# Substitutions in a minibinder against a DUF4252 domain-containing protein

The target is a DUF4252 domain-containing protein from the Bacteroidota/Chlorobiota group. Its binding site is a largely hydrophobic face of β-strands, bordered by helices and an acidic loop.

Target sequence: MKRYFLLAALAVLLAPLAPRAQSTFDVARLDQLFDAQPMVEVNLRGSLLKLAAAAAGEDEPDVAMMLNGLRSVTVRIYSTDGQRPRFLSSMNGIGQTFEQDGWMTMVRVRSQPDSPNDEGDVWVYVLDDGDSFGGMAVMAIADDEEDGTENAVFVHIDGTISPADVAQLSKRFGNVSFSMGDDEGEDDE

The binder has 63 residues and three helices.

Starting sequence: MFKKVIRLFRKIYKRVKKAYERDGLDEELFPLFEPFFGKGGVLDFLFTSLQKVVDKIKRRYFN

All structures and binding effects are predictions from computer-generated interfaces, and none is measured. Each design is made from the best design so far and compared with it. Target residues are identified as such; all others belong to the binder.

## Helix 2 and the flanking helices

The predicted outcome of p.Pro31Lys/p.Ser49Glu is a gain in binding. In helix 2, Pro31 makes a backbone hydrogen bond to target Ser170, whereas Lys31 only grazes target Val166 and Ser170. Position 49, in helix 3, has no lasting contact before or after. Removing a proline may favor the helix, but the contacts do not explain the gain, and neither substitution is tested alone. Both are carried forward.

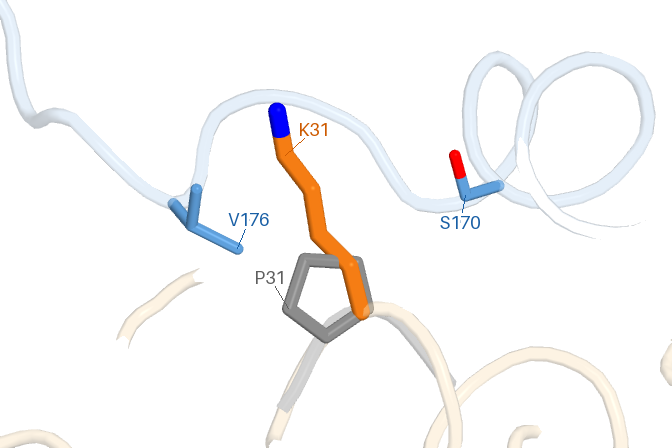
Close-up of p.Pro31Lys with target Ser170 and Val176, showing the old side chain in gray, the new one in orange and target residues in blue. The close-ups each come from a single predicted structure, whose polar contacts are dashed; a bond that most other predictions lack is treated as absent in the text.

Relative to the best design so far, p.Leu50Ile is predicted to give an equivalent binder. Both isomers rest against target Leu44, suggesting that this helix 3 position tolerates either branching pattern. Added contacts at Val5 and Leu46 bring no clear benefit, and Leu50 stays.

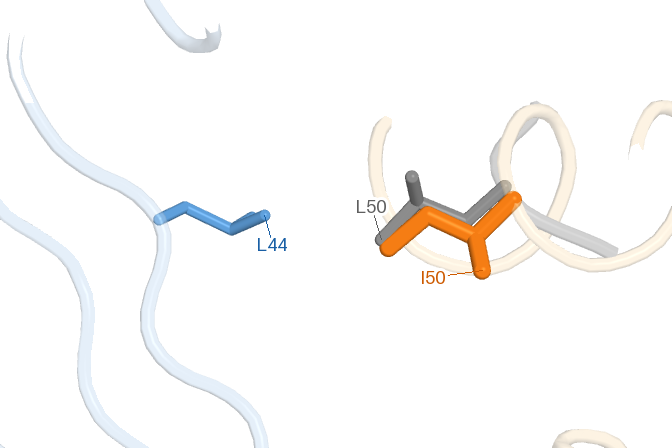
The p.Leu50Ile substitution with target Leu44.

Under p.Ala19Glu/p.Leu50Phe, the modelled interface becomes neither stronger nor weaker. In helix 1, Glu19 lies against target Val109, which alanine scarcely reaches, while Phe50 keeps the contact with target Leu44. The larger side chains find no new partners, and neither is retained.

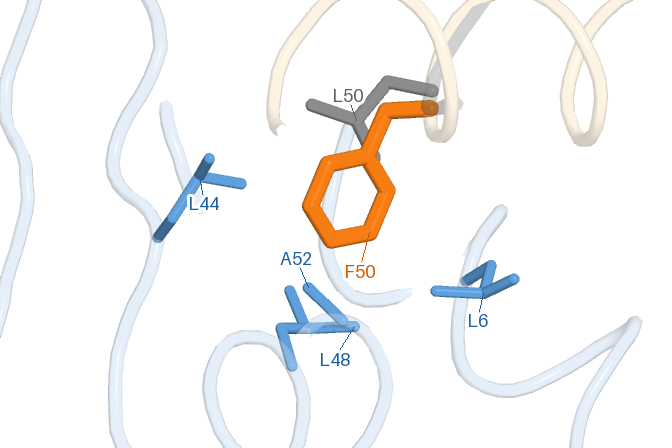
The p.Leu50Phe substitution with target Leu44, Leu48 and Ala52.

When p.Pro35Ser is introduced, the complex is predicted to be tighter. Pro35 contacts target Leu169 and Ser170, and serine keeps only the former. Elsewhere, Leu29 gains target Met104 and Phe133, Val5 gains target Ile77, and Leu32 loses target Met106. Serine restores the backbone hydrogen-bond donor that proline lacks, which may let helix 2 settle better against the strands. This becomes the best design so far.

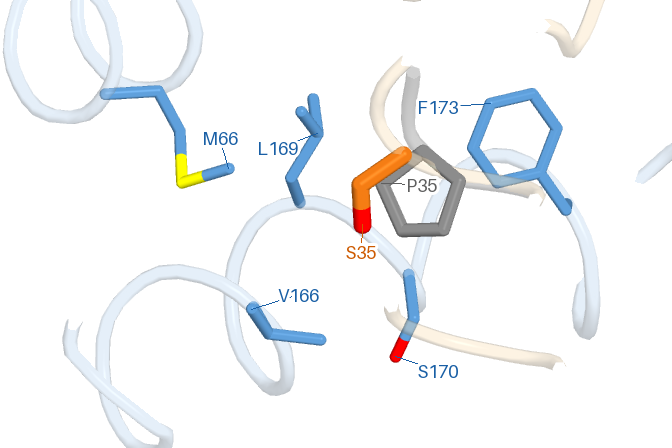
The p.Pro35Ser substitution with target Leu169, Ser170 and Phe173.

## The connecting loops and strand-facing side chains

According to the structural model, p.Arg10Lys/p.Leu25Thr leaves binding unaffected. Position 10, in helix 1, stays positively charged and without a stable partner. In the following loop, the smaller, polar Thr25 gives up leucine's contact with target Val107, while Lys18 gains a salt bridge to target Glu119. These changes may be minor or may cancel, and the pair is set aside.

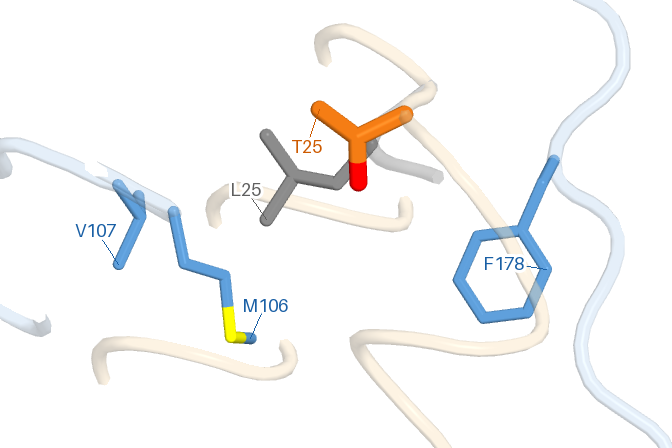
The p.Leu25Thr substitution with target Met106 and Val107.

For p.Lys39Glu, the prediction is a probable wash. Either side chain, in the loop before helix 3, only brushes target Phe173. So little engagement may explain why reversing the charge has no clear effect. Lys39 stays.

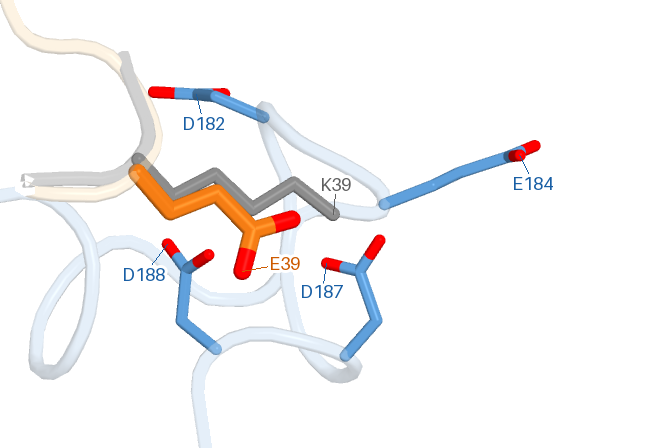
The p.Lys39Glu substitution with target Asp182, Glu184, Asp187 and Asp188.

The computed outcome of p.Leu29Met/p.Phe47Ile is no real change in binding. In helix 2, Met29 keeps target Met104, Met106 and Val126 but loses target Phe133. In helix 3, Phe47 lies against target Val42 and Val75, whereas Ile47 just reaches the former. Both positions remain hydrophobic, and new contacts at Leu32 and Leu50 may offset the losses. Neither substitution is kept.

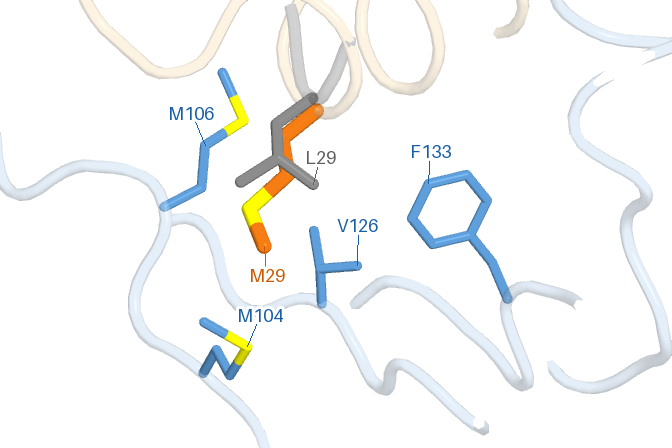
The p.Leu29Met substitution with target Met104, Met106, Val126 and Phe133.

Compared with the best design so far, p.Leu8Ile/p.Lys11Arg is expected to bind equally well. In helix 1, Ile8 retains target Ile77 and Asn151 but loses target Ala142, Asp144 and Val153. Arg11 keeps the salt bridge to target Glu145 and trades a hydrogen bond to the backbone of target Asp143 for a salt bridge to target Glu119. Either positive side chain appears to suit this acidic edge. The design is not adopted.

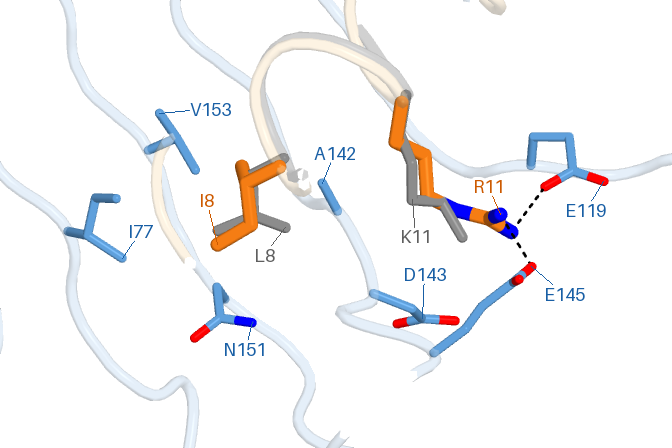
The p.Leu8Ile/p.Lys11Arg substitutions with target Ile77, Glu119, Asp143, Glu145 and Asn151.

Under p.Phe33Leu/p.Phe36Lys, the predicted interface becomes far weaker. In helix 2, Phe36 sits among target Met66, Leu70, Met136, Ile157 and Ile161, and lysine retains only the last. Leu33 keeps target Met106 and Val124 but loses target Met136 and Val138. Lost aromatic packing and a charge in nonpolar surroundings are both plausible causes, although their shares cannot be separated. Both phenylalanines stay.

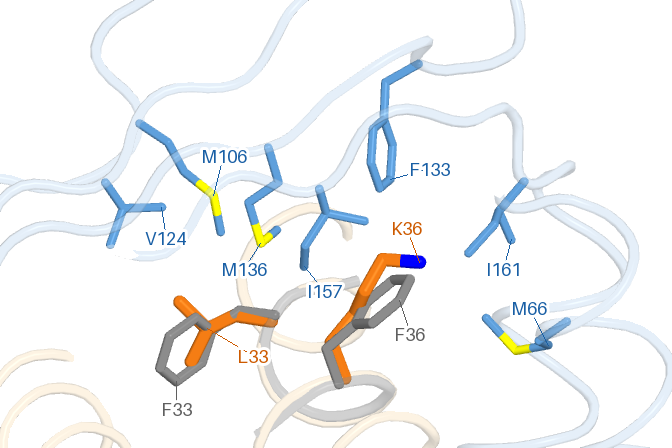
The p.Phe33Leu/p.Phe36Lys substitutions with target Met66, Met106, Val124, Met136, Ile157 and Ile161.

When p.Leu25Met/p.Gly41Arg is introduced, the modelled complex is about as tight as before. Met25 preserves the contact with target Val107. In the loop before helix 3, Arg41 leans on target Leu169 and Phe173, where glycine only skims the latter. Lost contacts at Val16, Phe33 and Glu34 may balance this addition. The pair is not carried forward.

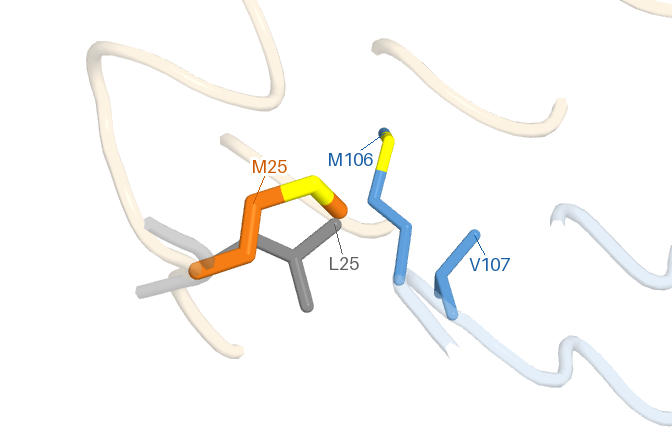
The p.Leu25Met substitution with target Met106 and Val107.

In the structural model, p.Gly38Ser leaves binding essentially unchanged. Serine makes fuller contact with target Phe173 than glycine does. The loop seems to accommodate a small side chain here without profiting from it, and Gly38 stays.

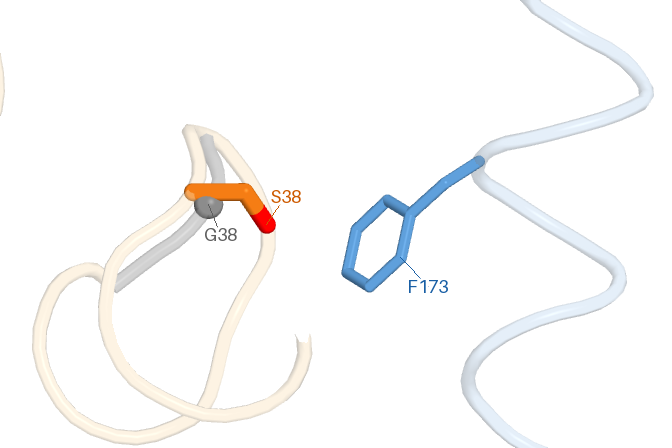
The p.Gly38Ser substitution with target Phe173.

## The hydrophobic faces of helices 1 and 3

For p.Leu8Ile/p.Leu43Phe, the predicted effect is probably neutral. Ile8 again keeps only target Ile77 and Asn151. In helix 3, Phe43 adds target Val73 and Val155 to leucine's contact with target Ile157, while Leu50 loses target Leu44. The ring appears to fit against the strands, but the pair offers no net advantage and is dropped.

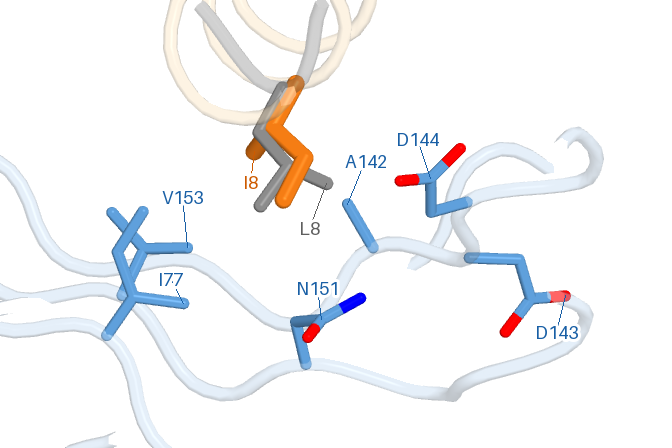
The p.Leu8Ile substitution with target Ile77, Ala142, Asp144, Asn151 and Val153.

The predicted outcome of p.Lys39Asp/p.Leu46Trp is a loss of binding. Asp39, like lysine, hardly reaches target Phe173. Trp46 keeps target Leu44 but exchanges target Leu49 and Leu67 for target Val42 and Ala52, and its neighbors Leu43, Phe45 and Leu50 all lose contacts. The bulky indole may unseat helix 3. The earlier tolerance of Glu39 fits this reading, but neither substitution here is tested alone. The design is discarded.

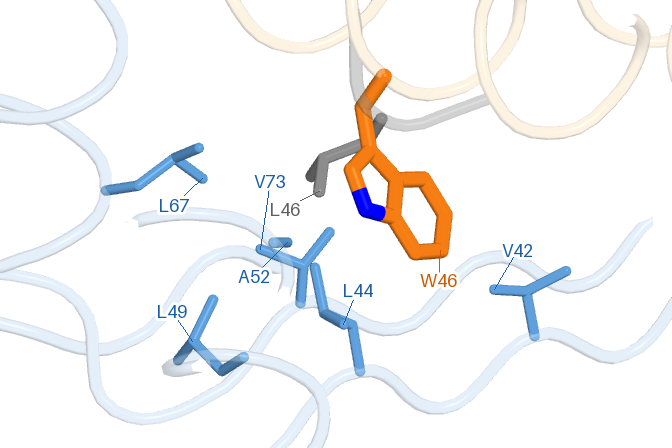
The p.Leu46Trp substitution with target Val42, Leu44, Leu49, Ala52 and Leu67.

## Helices 1 and 2 and the loop between them

Relative to the best design so far, p.Leu32Ile is computed to give a comparable binder. In helix 2, isoleucine keeps target Phe133 and Val166 but loses target Val126 and Ile161. The remaining hydrophobic packing apparently suffices. Leu32 is retained.

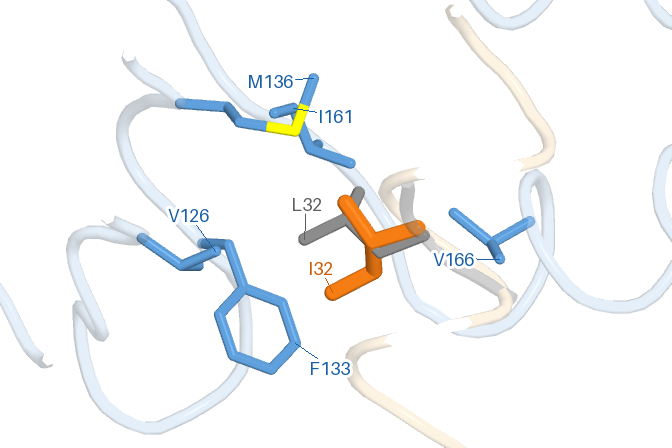
The p.Leu32Ile substitution with target Val126, Phe133, Ile161 and Val166.

Under p.Leu25Phe/p.Leu29Lys, the interface is expected to become neither stronger nor weaker. Phe25 reaches target Met106 as well as target Val107. Lys29 loses target Phe133, keeps target Met104, Met106 and Val126, and forms a salt bridge with target Asp128. Lysine may be tolerated here because its aliphatic stem can pack while its charge finds a partner. Neither substitution is adopted.

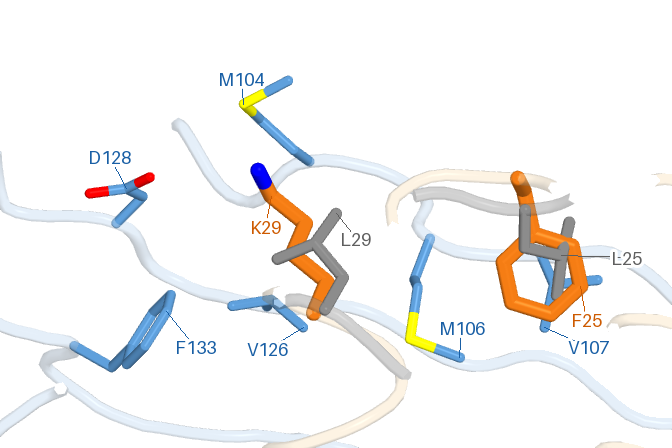
The p.Leu25Phe/p.Leu29Lys substitutions with target Met104, Met106, Val107, Val126 and Asp128.

When p.Arg10Asn is introduced, predicted binding is no different. Neither residue has a persistent target contact, consistent with a helix 1 position whose charge contributes little to the interface. Arg10 stays.

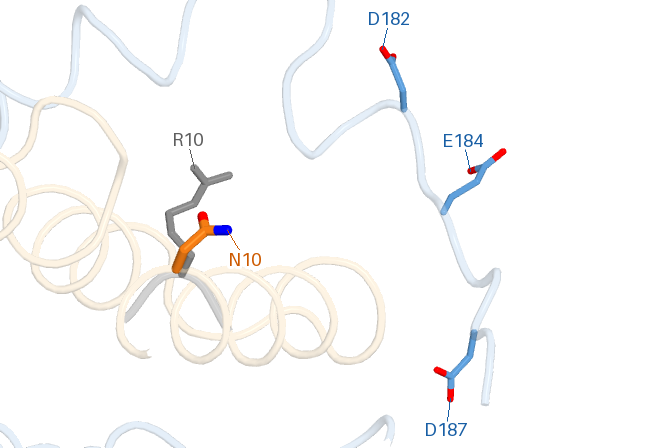
The p.Arg10Asn substitution with target Asp182, Glu184 and Asp187.

According to the model, p.Leu25Ala has no appreciable effect on binding. The short alanine loses the loop's contact with target Val107, and Phe33 loses target Val138. As with Thr25, the result suggests that packing at this loop position is dispensable. The substitution is not kept.

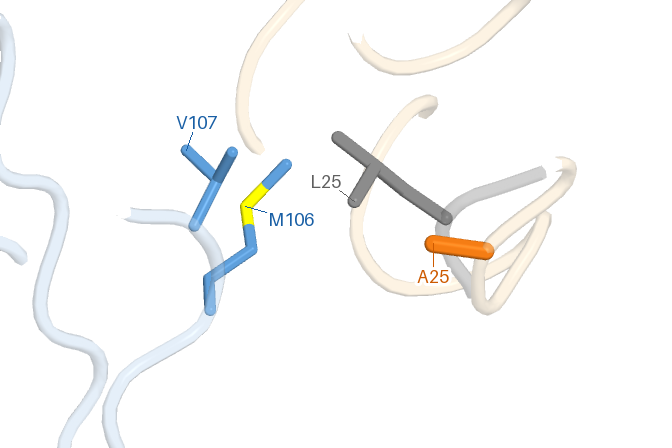
The p.Leu25Ala substitution with target Met106 and Val107.

For p.Leu25Phe/p.Glu34Gln, the prediction is probably no change. Phe25 again spans target Met106 and Val107, while Val16 loses the latter. In helix 2, Gln34 gives up glutamate's contact with target Phe173 and only grazes target Val176. These exchanges appear to matter little, and the pair is set aside.

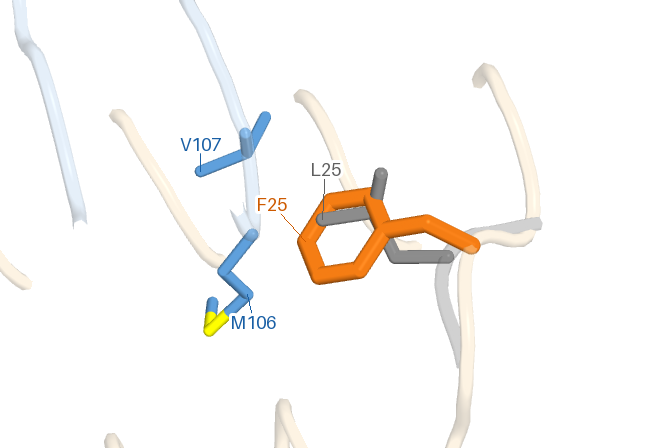
The p.Leu25Phe substitution with target Met106 and Val107.

## The whole interface

The best design overall carries p.Pro31Lys/p.Pro35Ser/p.Ser49Glu. It is predicted to bind far better than the starting design, and its interface is modelled with confidence.

Final sequence: MFKKVIRLFRKIYKRVKKAYERDGLDEELFKLFESFFGKGGVLDFLFTELQKVVDKIKRRYFN

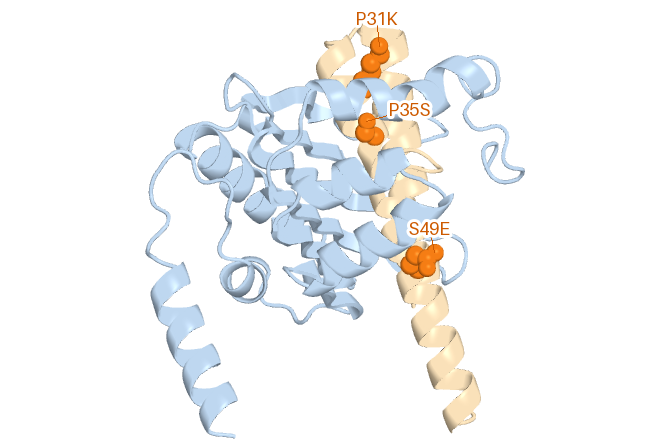
The final complex, with the target in pale blue, the binder in pale orange and the side chains of p.Pro31Lys/p.Pro35Ser/p.Ser49Glu as orange spheres.

The predictions favor a broad hydrophobic surface against the target's strands and adjoining helices. Leu8, Phe9 and Ile12 supply it in helix 1; Leu29, Leu32, Phe33, Phe36 and Phe37 in helix 2; and Val42, Leu43, Phe45, Leu46 and Phe47 in helix 3. At its edge, the positive side chains of Lys4, Arg7 and Lys11 pair with the acidic loop bearing target Asp144, Glu145 and Asp147. Several of these positions are never varied, so their roles rest on modelled contacts alone.

The predictions also favor a helix 2 without proline, with direct support for serine at position 35 and support for Lys31 only together with Glu49. Aromatic side chains at positions 33 and 36 and a leucine-sized one at 46 are the best-supported choices. Positions 10 and 25 accept varied side chains, and positions 32 and 50 accept the hydrophobic alternatives tested. The changes to avoid, each seen only in combination, are a smaller residue at 33 with a charge at 36, and a bulky ring at 46 with aspartate at 39.